# Tuning a minibinder against a Roseobacteraceae regulator

The target is a putative transcriptional regulator from Roseobacteraceae, or possibly one domain of it. Its binding site spans helices, strands and loops, mixing several arginines with small polar, acidic and aromatic side chains.

Target sequence: MSGDTTTDLRSDFIERMGLIAQGEGMPRSAGRMLALLIWDGEPIAFADLAATLQISRGNVSTSARLLEERGLVRRVSRPAERQDFFQIAPNAFLSMLNGTRVRIENAMGEIEKVLETLPAREQGPRTRLTEYAEFYRAIADGLQTAVDRLQSPGR

Starting minibinder, 94 residues: GEEEVVAAVRIALANGDDESYDRFYAAFKAKYKEETGQDLDENDFNRVLYALNAFKDSLDDDALAEAIGRLIKLLADGDDYTTDDLEDLLREFQ

Structure prediction before any mutation:
Amino acid sequence: MSGDTTTDLRSDFIERMGLIAQGEGMPRSAGRMLALLIWDGEPIAFADLAATLQISRGNVSTSARLLEERGLVRRVSRPAERQDFFQIAPNAFLSMLNGTRVRIENAMGEIEKVLETLPAREQGPRTRLTEYAEFYRAIADGLQTAVDRLQSPGR
Amino acid sequence: GEEEVVAAVRIALANGDDESYDRFYAAFKAKYKEETGQDLDENDFNRVLYALNAFKDSLDDDALAEAIGRLIKLLADGDDYTTDDLEDLLREFQ
């Protein structure tokens, strides 16, 4: 096999991360875009996102908006420029952790709502839902530790 | 008309596929040409689409129709605008 180029590694990374993101509930296009922006680091124009990822401009718009709303990507829009540019946000990885933590806390909240109204006779569901909530609580605690680590590099 | 553009934008924001994008682009471009006599630059359309994605669930059809007219006027009159300006305009209709 010939020596691989950085371009091949970049393409493989983008495709792999797109699939991982899809498995976690993020649209594949948004995951591929995030991976590209992490890899390149530099701002990329809207049209170049469409060309490089080989996706529609509608997909670029929807994916970039999703990533920006999650704090993963920042948009640069200036009067003299004919199009917007997109770049990995300075705190993207912290934003990822916080987003996951919020989703876990929302799931715990839904389980706890059910437990509050569950009839006393339903001891089986009560036990299993209590264990489910405790599982999520343990994950949330672990995520808080990760957040603290990213905010404070430590000495 | 405005009804056609509003319907097209709703479908494009809901579906996000190439066909929905092309239909919205064609409808918006036709409306822009009708009102301004000018051809719409696709880069300007992409900024409009990006801005509308932020407000897709917060504007009813009457507000959206009025906002589209205002967006067209801003695009036609403004030489120096940003996507932030489009979002500020849309925010007025929330």

All structures and outcomes here are computed, and none has been confirmed by experiment. Each candidate is a mutation of the template, meaning the best design so far, and is compared with it.

## Candidate 1: Y21I

Binder Y21, in helix 2, rests against target R57 and G58. What verdict would you give Y21I?

Prediction: Strongly unfavourable; modelled binding drops sharply.

No reliable complex emerges, so the new contacts are unknown. The shorter, branched isoleucine may be unable to replace the ring's flat surface. The template keeps Y21.

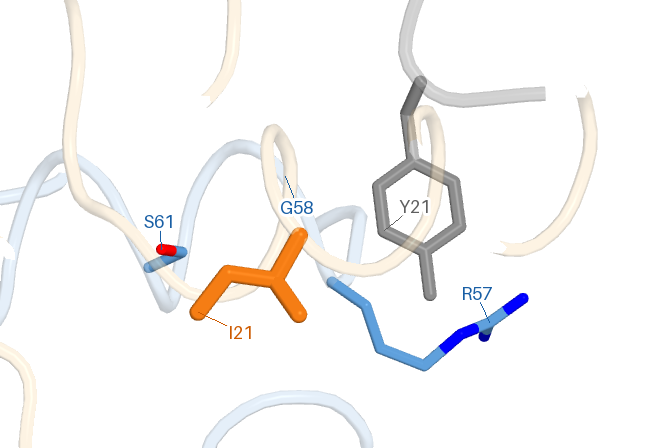
Y21I laid onto the template's pose near target R57, G58 and S61, with the old side chain gray, the new one orange and target residues blue. Only one of the repeated predictions is pictured each time, with dashes for its possible hydrogen bonds; the text goes by what most predictions agree on, which may be fewer bonds.

## Candidate 2: D18H

Binder D18, in helix 2, touches and hydrogen-bonds to target S56. How would D18H change the interaction?

Prediction: It would be expected to weaken it greatly.

The binder cannot be placed with confidence. A bulkier, mostly neutral histidine may be a poor substitute for a compact hydrogen-bond acceptor. D18 stays.

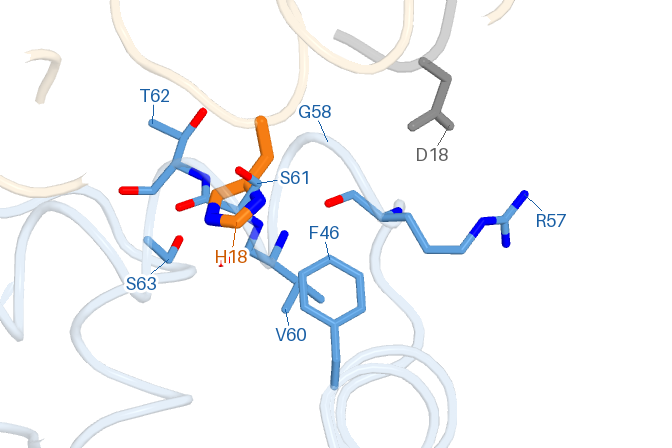
D18H laid onto the template's pose, near target R57, G58 and S61.

## Candidate 3: N46S

Binder N46, in helix 3, lies against target F46. Does the N46S variant hold onto the target as well as before?

Prediction: No, it is modelled to hold on far less well.

Its position on the target is uncertain. Serine may be too short to reach the phenylalanine, and the mutation is dropped.

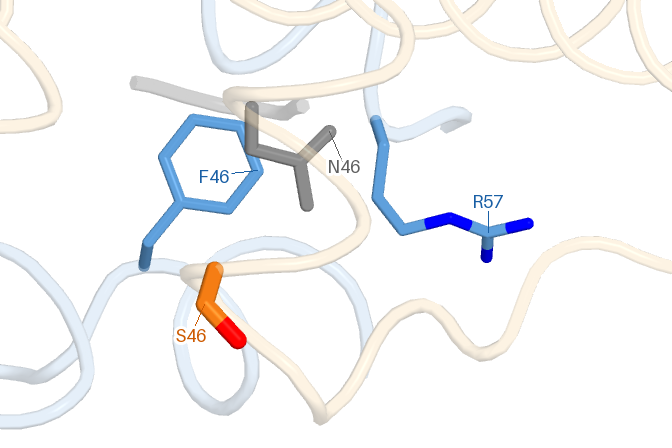
N46S laid onto the template's pose, near target F46 and R57.

## Candidate 4: N46D

The same binder asparagine, beside target F46, becomes a negative residue of similar size. Does N46D tend to improve or spoil binding?

Prediction: On this template it spoils computed binding badly.

With no dependable pose, there are no contacts to explain the loss. The template is unchanged.

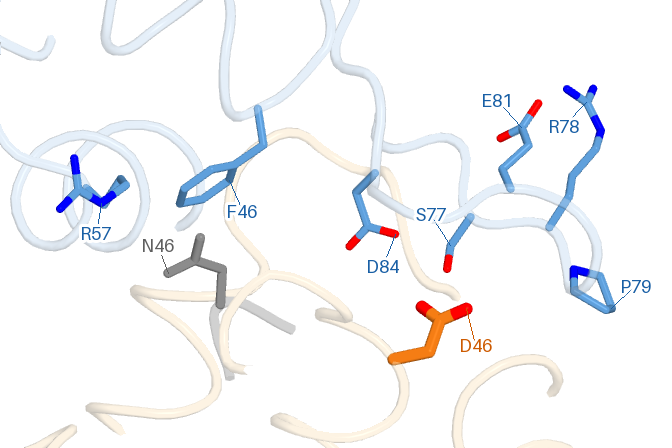
N46D laid onto the template's pose, with target residues including F46, R57 and D84.

## Candidate 5: A54K

Binder A54, in helix 3, touches target R65. How does A54K change affinity?

Prediction: It probably raises it, as modelled.

K54 still lies against R65, bringing two positive charges close. Its longer hydrocarbon stem may offer enough packing to offset the repulsion, though the contacts do not clearly explain the gain. A54K joins the template.

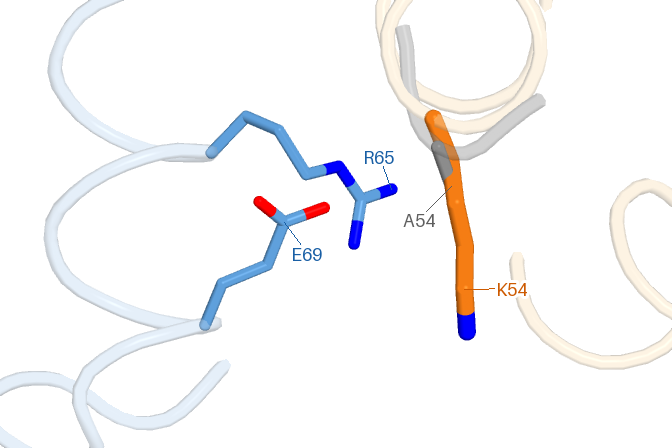
A54K with target R65 and E69.

## Candidate 6: N46D

In the A54K template, binder N46 still contacts target F46. Would ordering N46D give you a better binder?

Prediction: No, a far worse one is expected.

Again no trustworthy pose appears, so the cause is unclear. N46 is retained.

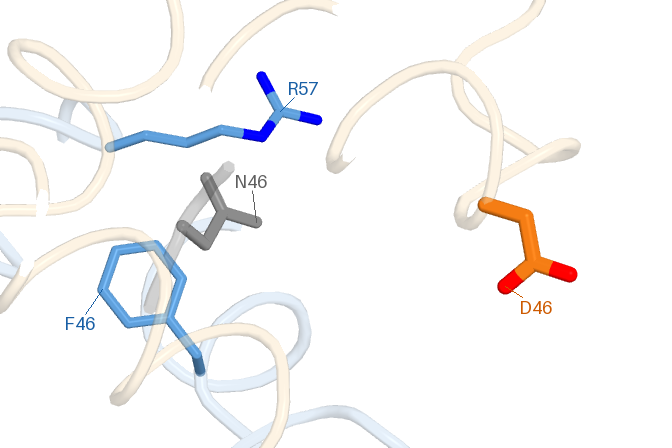
N46D laid onto the template's pose, beside target F46 and R57.

## Candidate 7: E42Q

Binder E42, in helix 3, forms a salt bridge with target R57. What is your verdict on E42Q, which removes the charge?

Prediction: Neutral; computed binding is about flat.

Q42 only grazes R57, suggesting that this salt bridge contributes little overall. The template keeps E42.

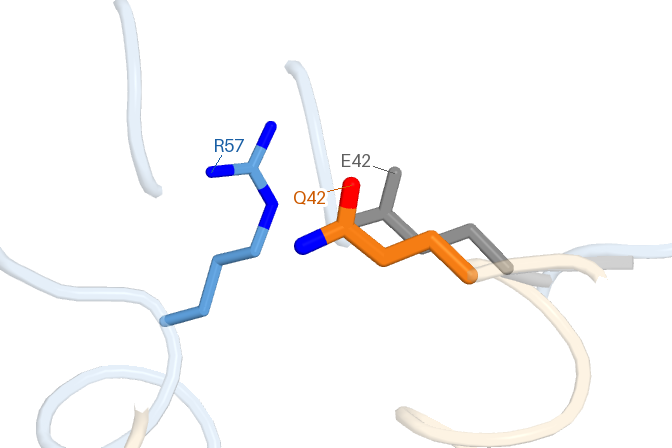
E42Q with target R57.

## Candidate 8: N53L

Binder N53, in helix 3, hydrogen-bonds to target S61. How would N53L change the interaction?

Prediction: It would strengthen the modelled interaction.

Leucine gives up the hydrogen bond but nestles against target S61, T62 and R65. Elsewhere, binder D22 gains a salt bridge to target R57. Polar residues have carbon surfaces too, and covering them probably repays the lost bond. The template becomes N53L+A54K.

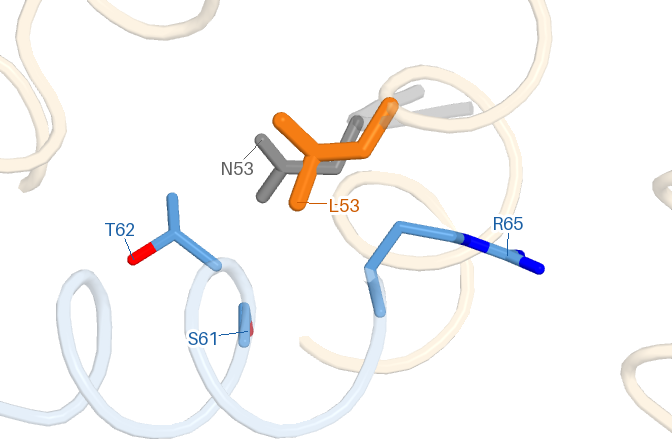
N53L with target S61, T62 and R65.

## Candidate 9: Y50H

Binder Y50, in helix 3, sits among target S61, A64, R65, E68, R75 and F86. Its side chain hydrogen-bonds to E68 and the A64 backbone. Does the Y50H variant hold on as well?

Prediction: No, its predicted hold is weaker.

H50 hydrogen-bonds to target S61, R65 and E68 but loses the A64 bond and the packing against E68 and R75. Binder L53 also parts from target R65. The smaller ring probably fills the site less well. Y50 stays.

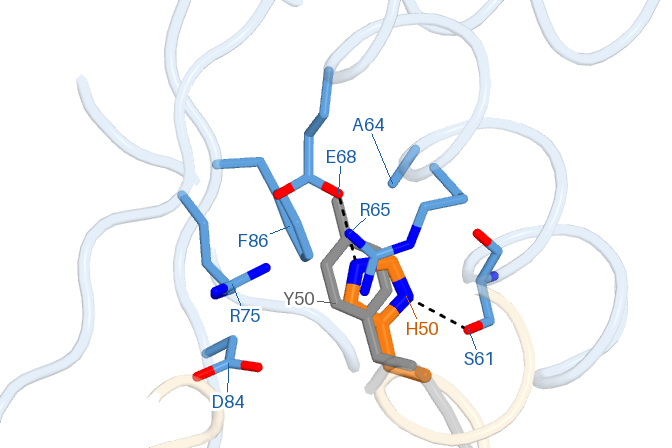
Y50H among target S61, A64, R65, E68, R75 and F86.

## Candidate 10: K54Y

Binder K54 lies against the similarly charged target R65. Does K54Y tend to improve or spoil binding?

Prediction: It tends to spoil modelled binding.

Y54 contacts target R65 and E69, but binder D18 and Y21 lose some packing, and binder Y50 loses its bond to the target A64 backbone. The bulky ring may shift how the binder sits. K54 remains.

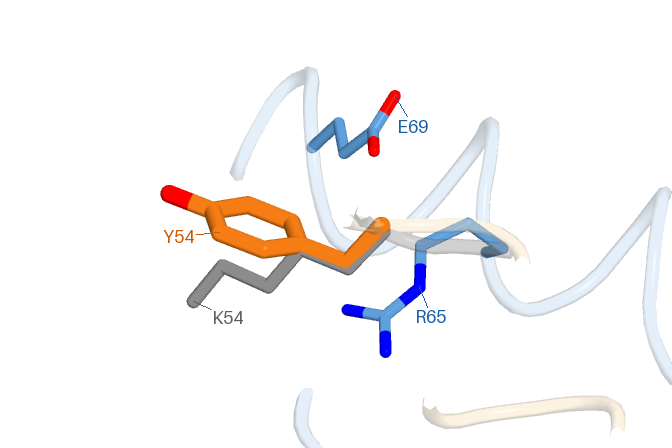
K54Y with target R65 and E69.

## Candidate 11: K54S

Serine offers a small, neutral replacement for binder K54 beside target R65. How does K54S change affinity?

Prediction: It is expected to lower it.

S54 hydrogen-bonds to R65, while binder Y50 again loses its bond to target A64. Lysine thus outperforms alanine, tyrosine and serine, perhaps because it combines reach with flexibility, and the template keeps it.

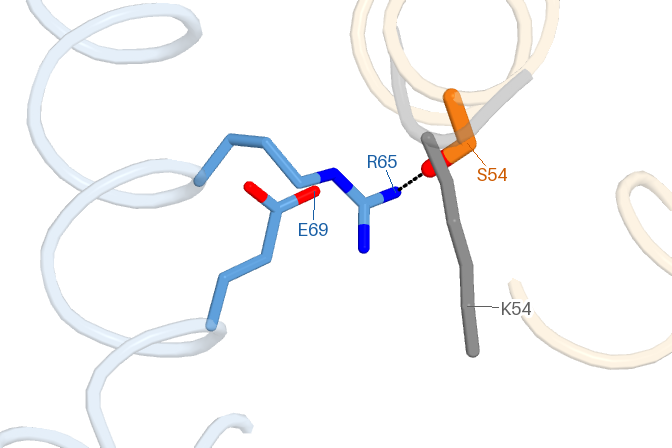
K54S with target R65 and E69.

## Candidate 12: D84S

Binder D84, in helix 5, makes a salt bridge with target R75. Would ordering D84S give you a better binder?

Prediction: No, a roughly equivalent one is predicted.

S84 hydrogen-bonds to R75, which may compensate for the lost charge pair. The mutation is not carried forward.

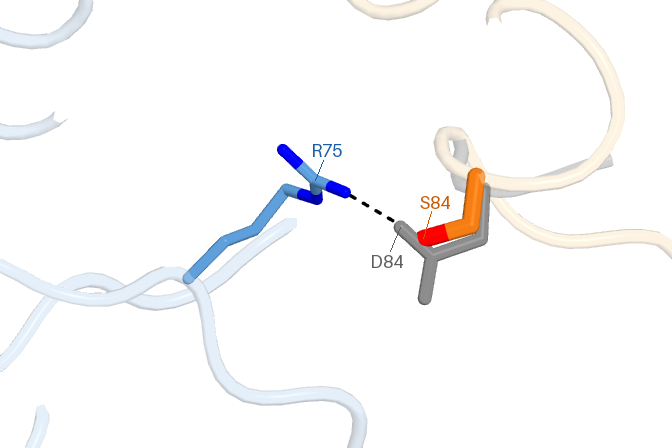
Binder D84S with target R75.

## Candidate 13: N46D

In the N53L+A54K template, binder N46 rests on target F46. What verdict would you give N46D here?

Prediction: Favourable; computed binding goes up.

D46 keeps the F46 contact and forms a salt bridge with target R57. That arginine gains a hydrogen bond to binder N43 and loses its contacts with binder Y21 and D22, while Y21 now meets target T62.

Only N53L separates this design from candidate 6. The leucine may settle the binder enough for aspartate to pair with R57. The template becomes N46D+N53L+A54K.

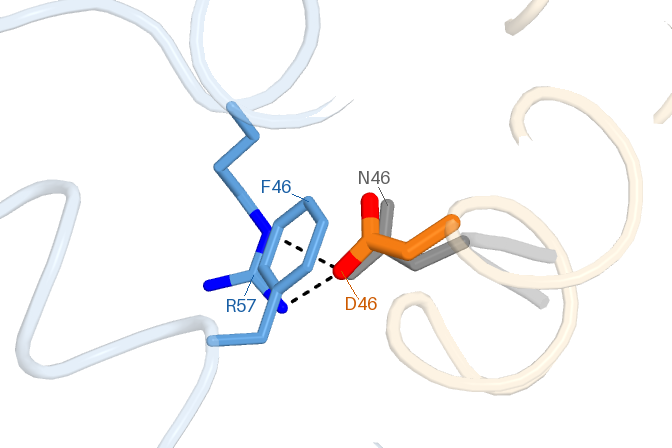
N46D with target F46 and R57.

## Candidate 14: E42Q

Binder E42 now both leans on target R57 and forms a salt bridge with it. How would E42Q change the interaction?

Prediction: It likely wouldn't change its modelled strength.

Q42 still touches R57, and binder Y21 trades target T62 for R57. As before, the charge at binder position 42 seems dispensable. E42 stays.

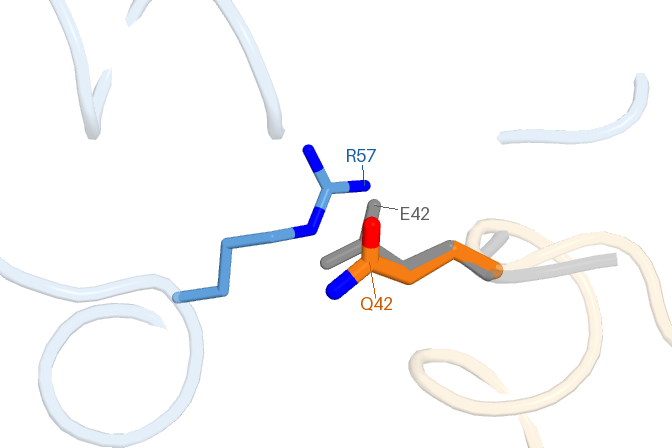
E42Q beside target R57.

## Candidate 15: L75I

Binder L75, in helix 4, has no consistent contact with the target. Does the L75I variant hold on as well?

Prediction: Yes, it is expected to hold about as well.

I75 merely brushes target R82, probably too lightly to matter. The template keeps L75.

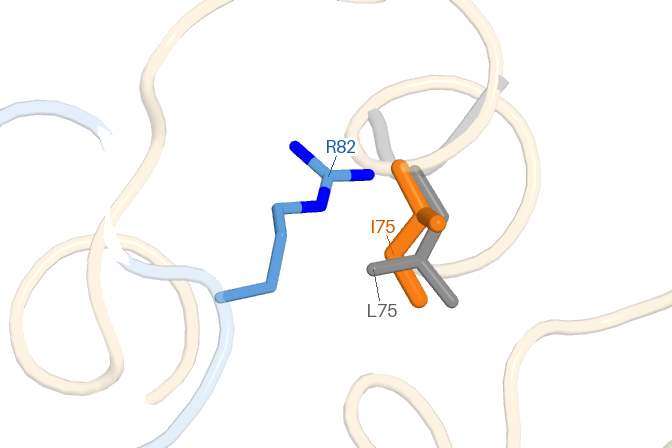
L75I with target R82.

## Candidate 16: Y50W

Binder Y50 fits against target S61, A64, R65, R75 and F86 and hydrogen-bonds to E68. Does Y50W tend to improve or spoil binding?

Prediction: It spoils predicted binding severely.

W50 keeps most of these neighbours but loses the E68 hydrogen bond and the S61 contact. Binder L53 leaves target R65, while binder D44 and T82 meet target R82 and P79, respectively. The larger ring may tilt the binder, and together with Y50H this suggests that tyrosine's size and hydroxyl suit the site. Y50 is retained.

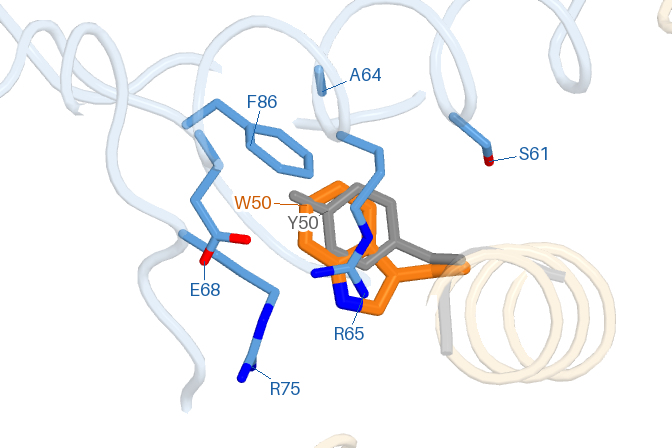
Y50W among target S61, A64, R65, E68, R75 and F86.

## Candidate 17: D22N

Binder D22, in helix 2, has no lasting target contact in this template. How does D22N change affinity?

Prediction: Computed affinity is about unchanged.

N22 finds no steady partner either, which probably explains why the charge matters little. D22 stays.

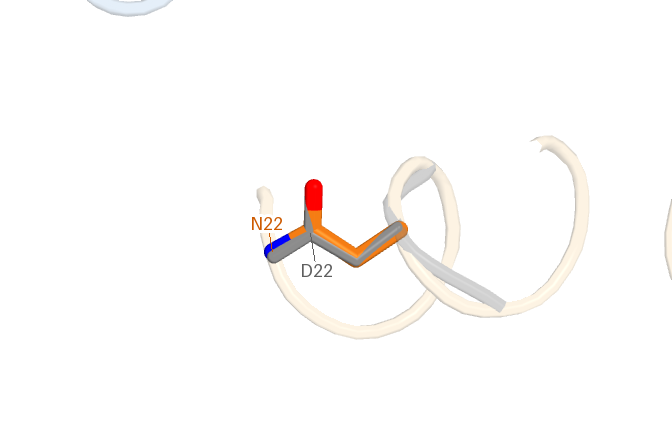
D22N, with no target residue close enough to draw.

## Candidate 18: V9A

Binder V9, in helix 1, makes no persistent contact with the target. Would ordering V9A give you a better binder?

Prediction: No, a comparable one is expected.

A9 also lies away from the interface, so trimming this side chain presumably leaves the binding face intact. The template keeps V9.

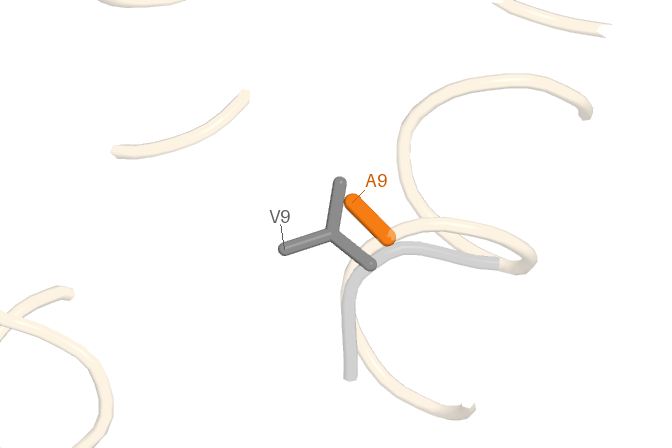
V9A, with no target residue near enough to show.

## The resulting design: N46D+N53L+A54K

Candidate 13 is the best overall. It is predicted to bind far better than the starting design, and its interface is modelled with confidence.

Final sequence: GEEEVVAAVRIALANGDDESYDRFYAAFKAKYKEETGQDLDENDFDRVLYALLKFKDSLDDDALAEAIGRLIKLLADGDDYTTDDLEDLLREFQ

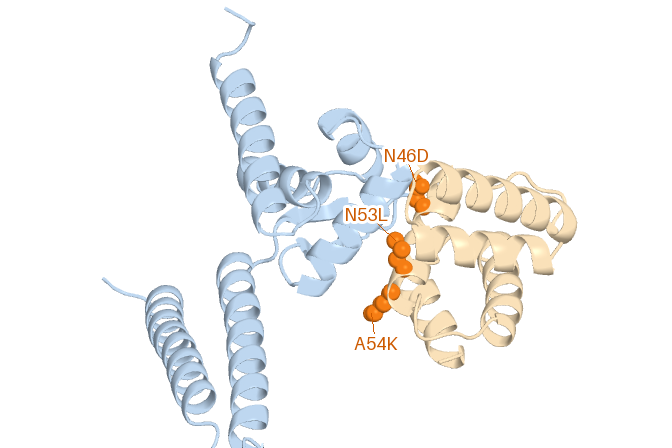
The whole final complex, with the target pale blue, the binder pale orange and the side chains of N46D+N53L+A54K as orange spheres.

## What this target wants from a binder

The predictions favour an interface centred on binder helix 3. Tyrosine at position 50 fits among target S61, A64, R65, R75 and F86 while hydrogen-bonding to E68. Hydrophobic leucine at 53 covers target S61, T62 and R65, and a long, flexible lysine at 54 lies along R65. Aspartate at 46 touches target F46 and pairs with R57, but is favoured only in the template that has L53.

On binder helix 2, the predictions favour keeping the small acidic D18 near target S56 and the aromatic Y21 near target G58, although only one replacement is tested for each. Around these, acidic binder residues meet target arginines: D41 and D44 pair with R82, E42 with R57, D84 with R75, and E87 with R65 and R75. The charges on binder E42 and D84 each appear dispensable, and the others are untested.

The predictions argue against histidine at binder position 18, isoleucine at 21, histidine or tryptophan at 50, and tyrosine or serine at 54. Serine at 46 is also disfavoured, though tested only on the starting design. As N46D shows, a mutation's predicted effect can reverse once another position changes.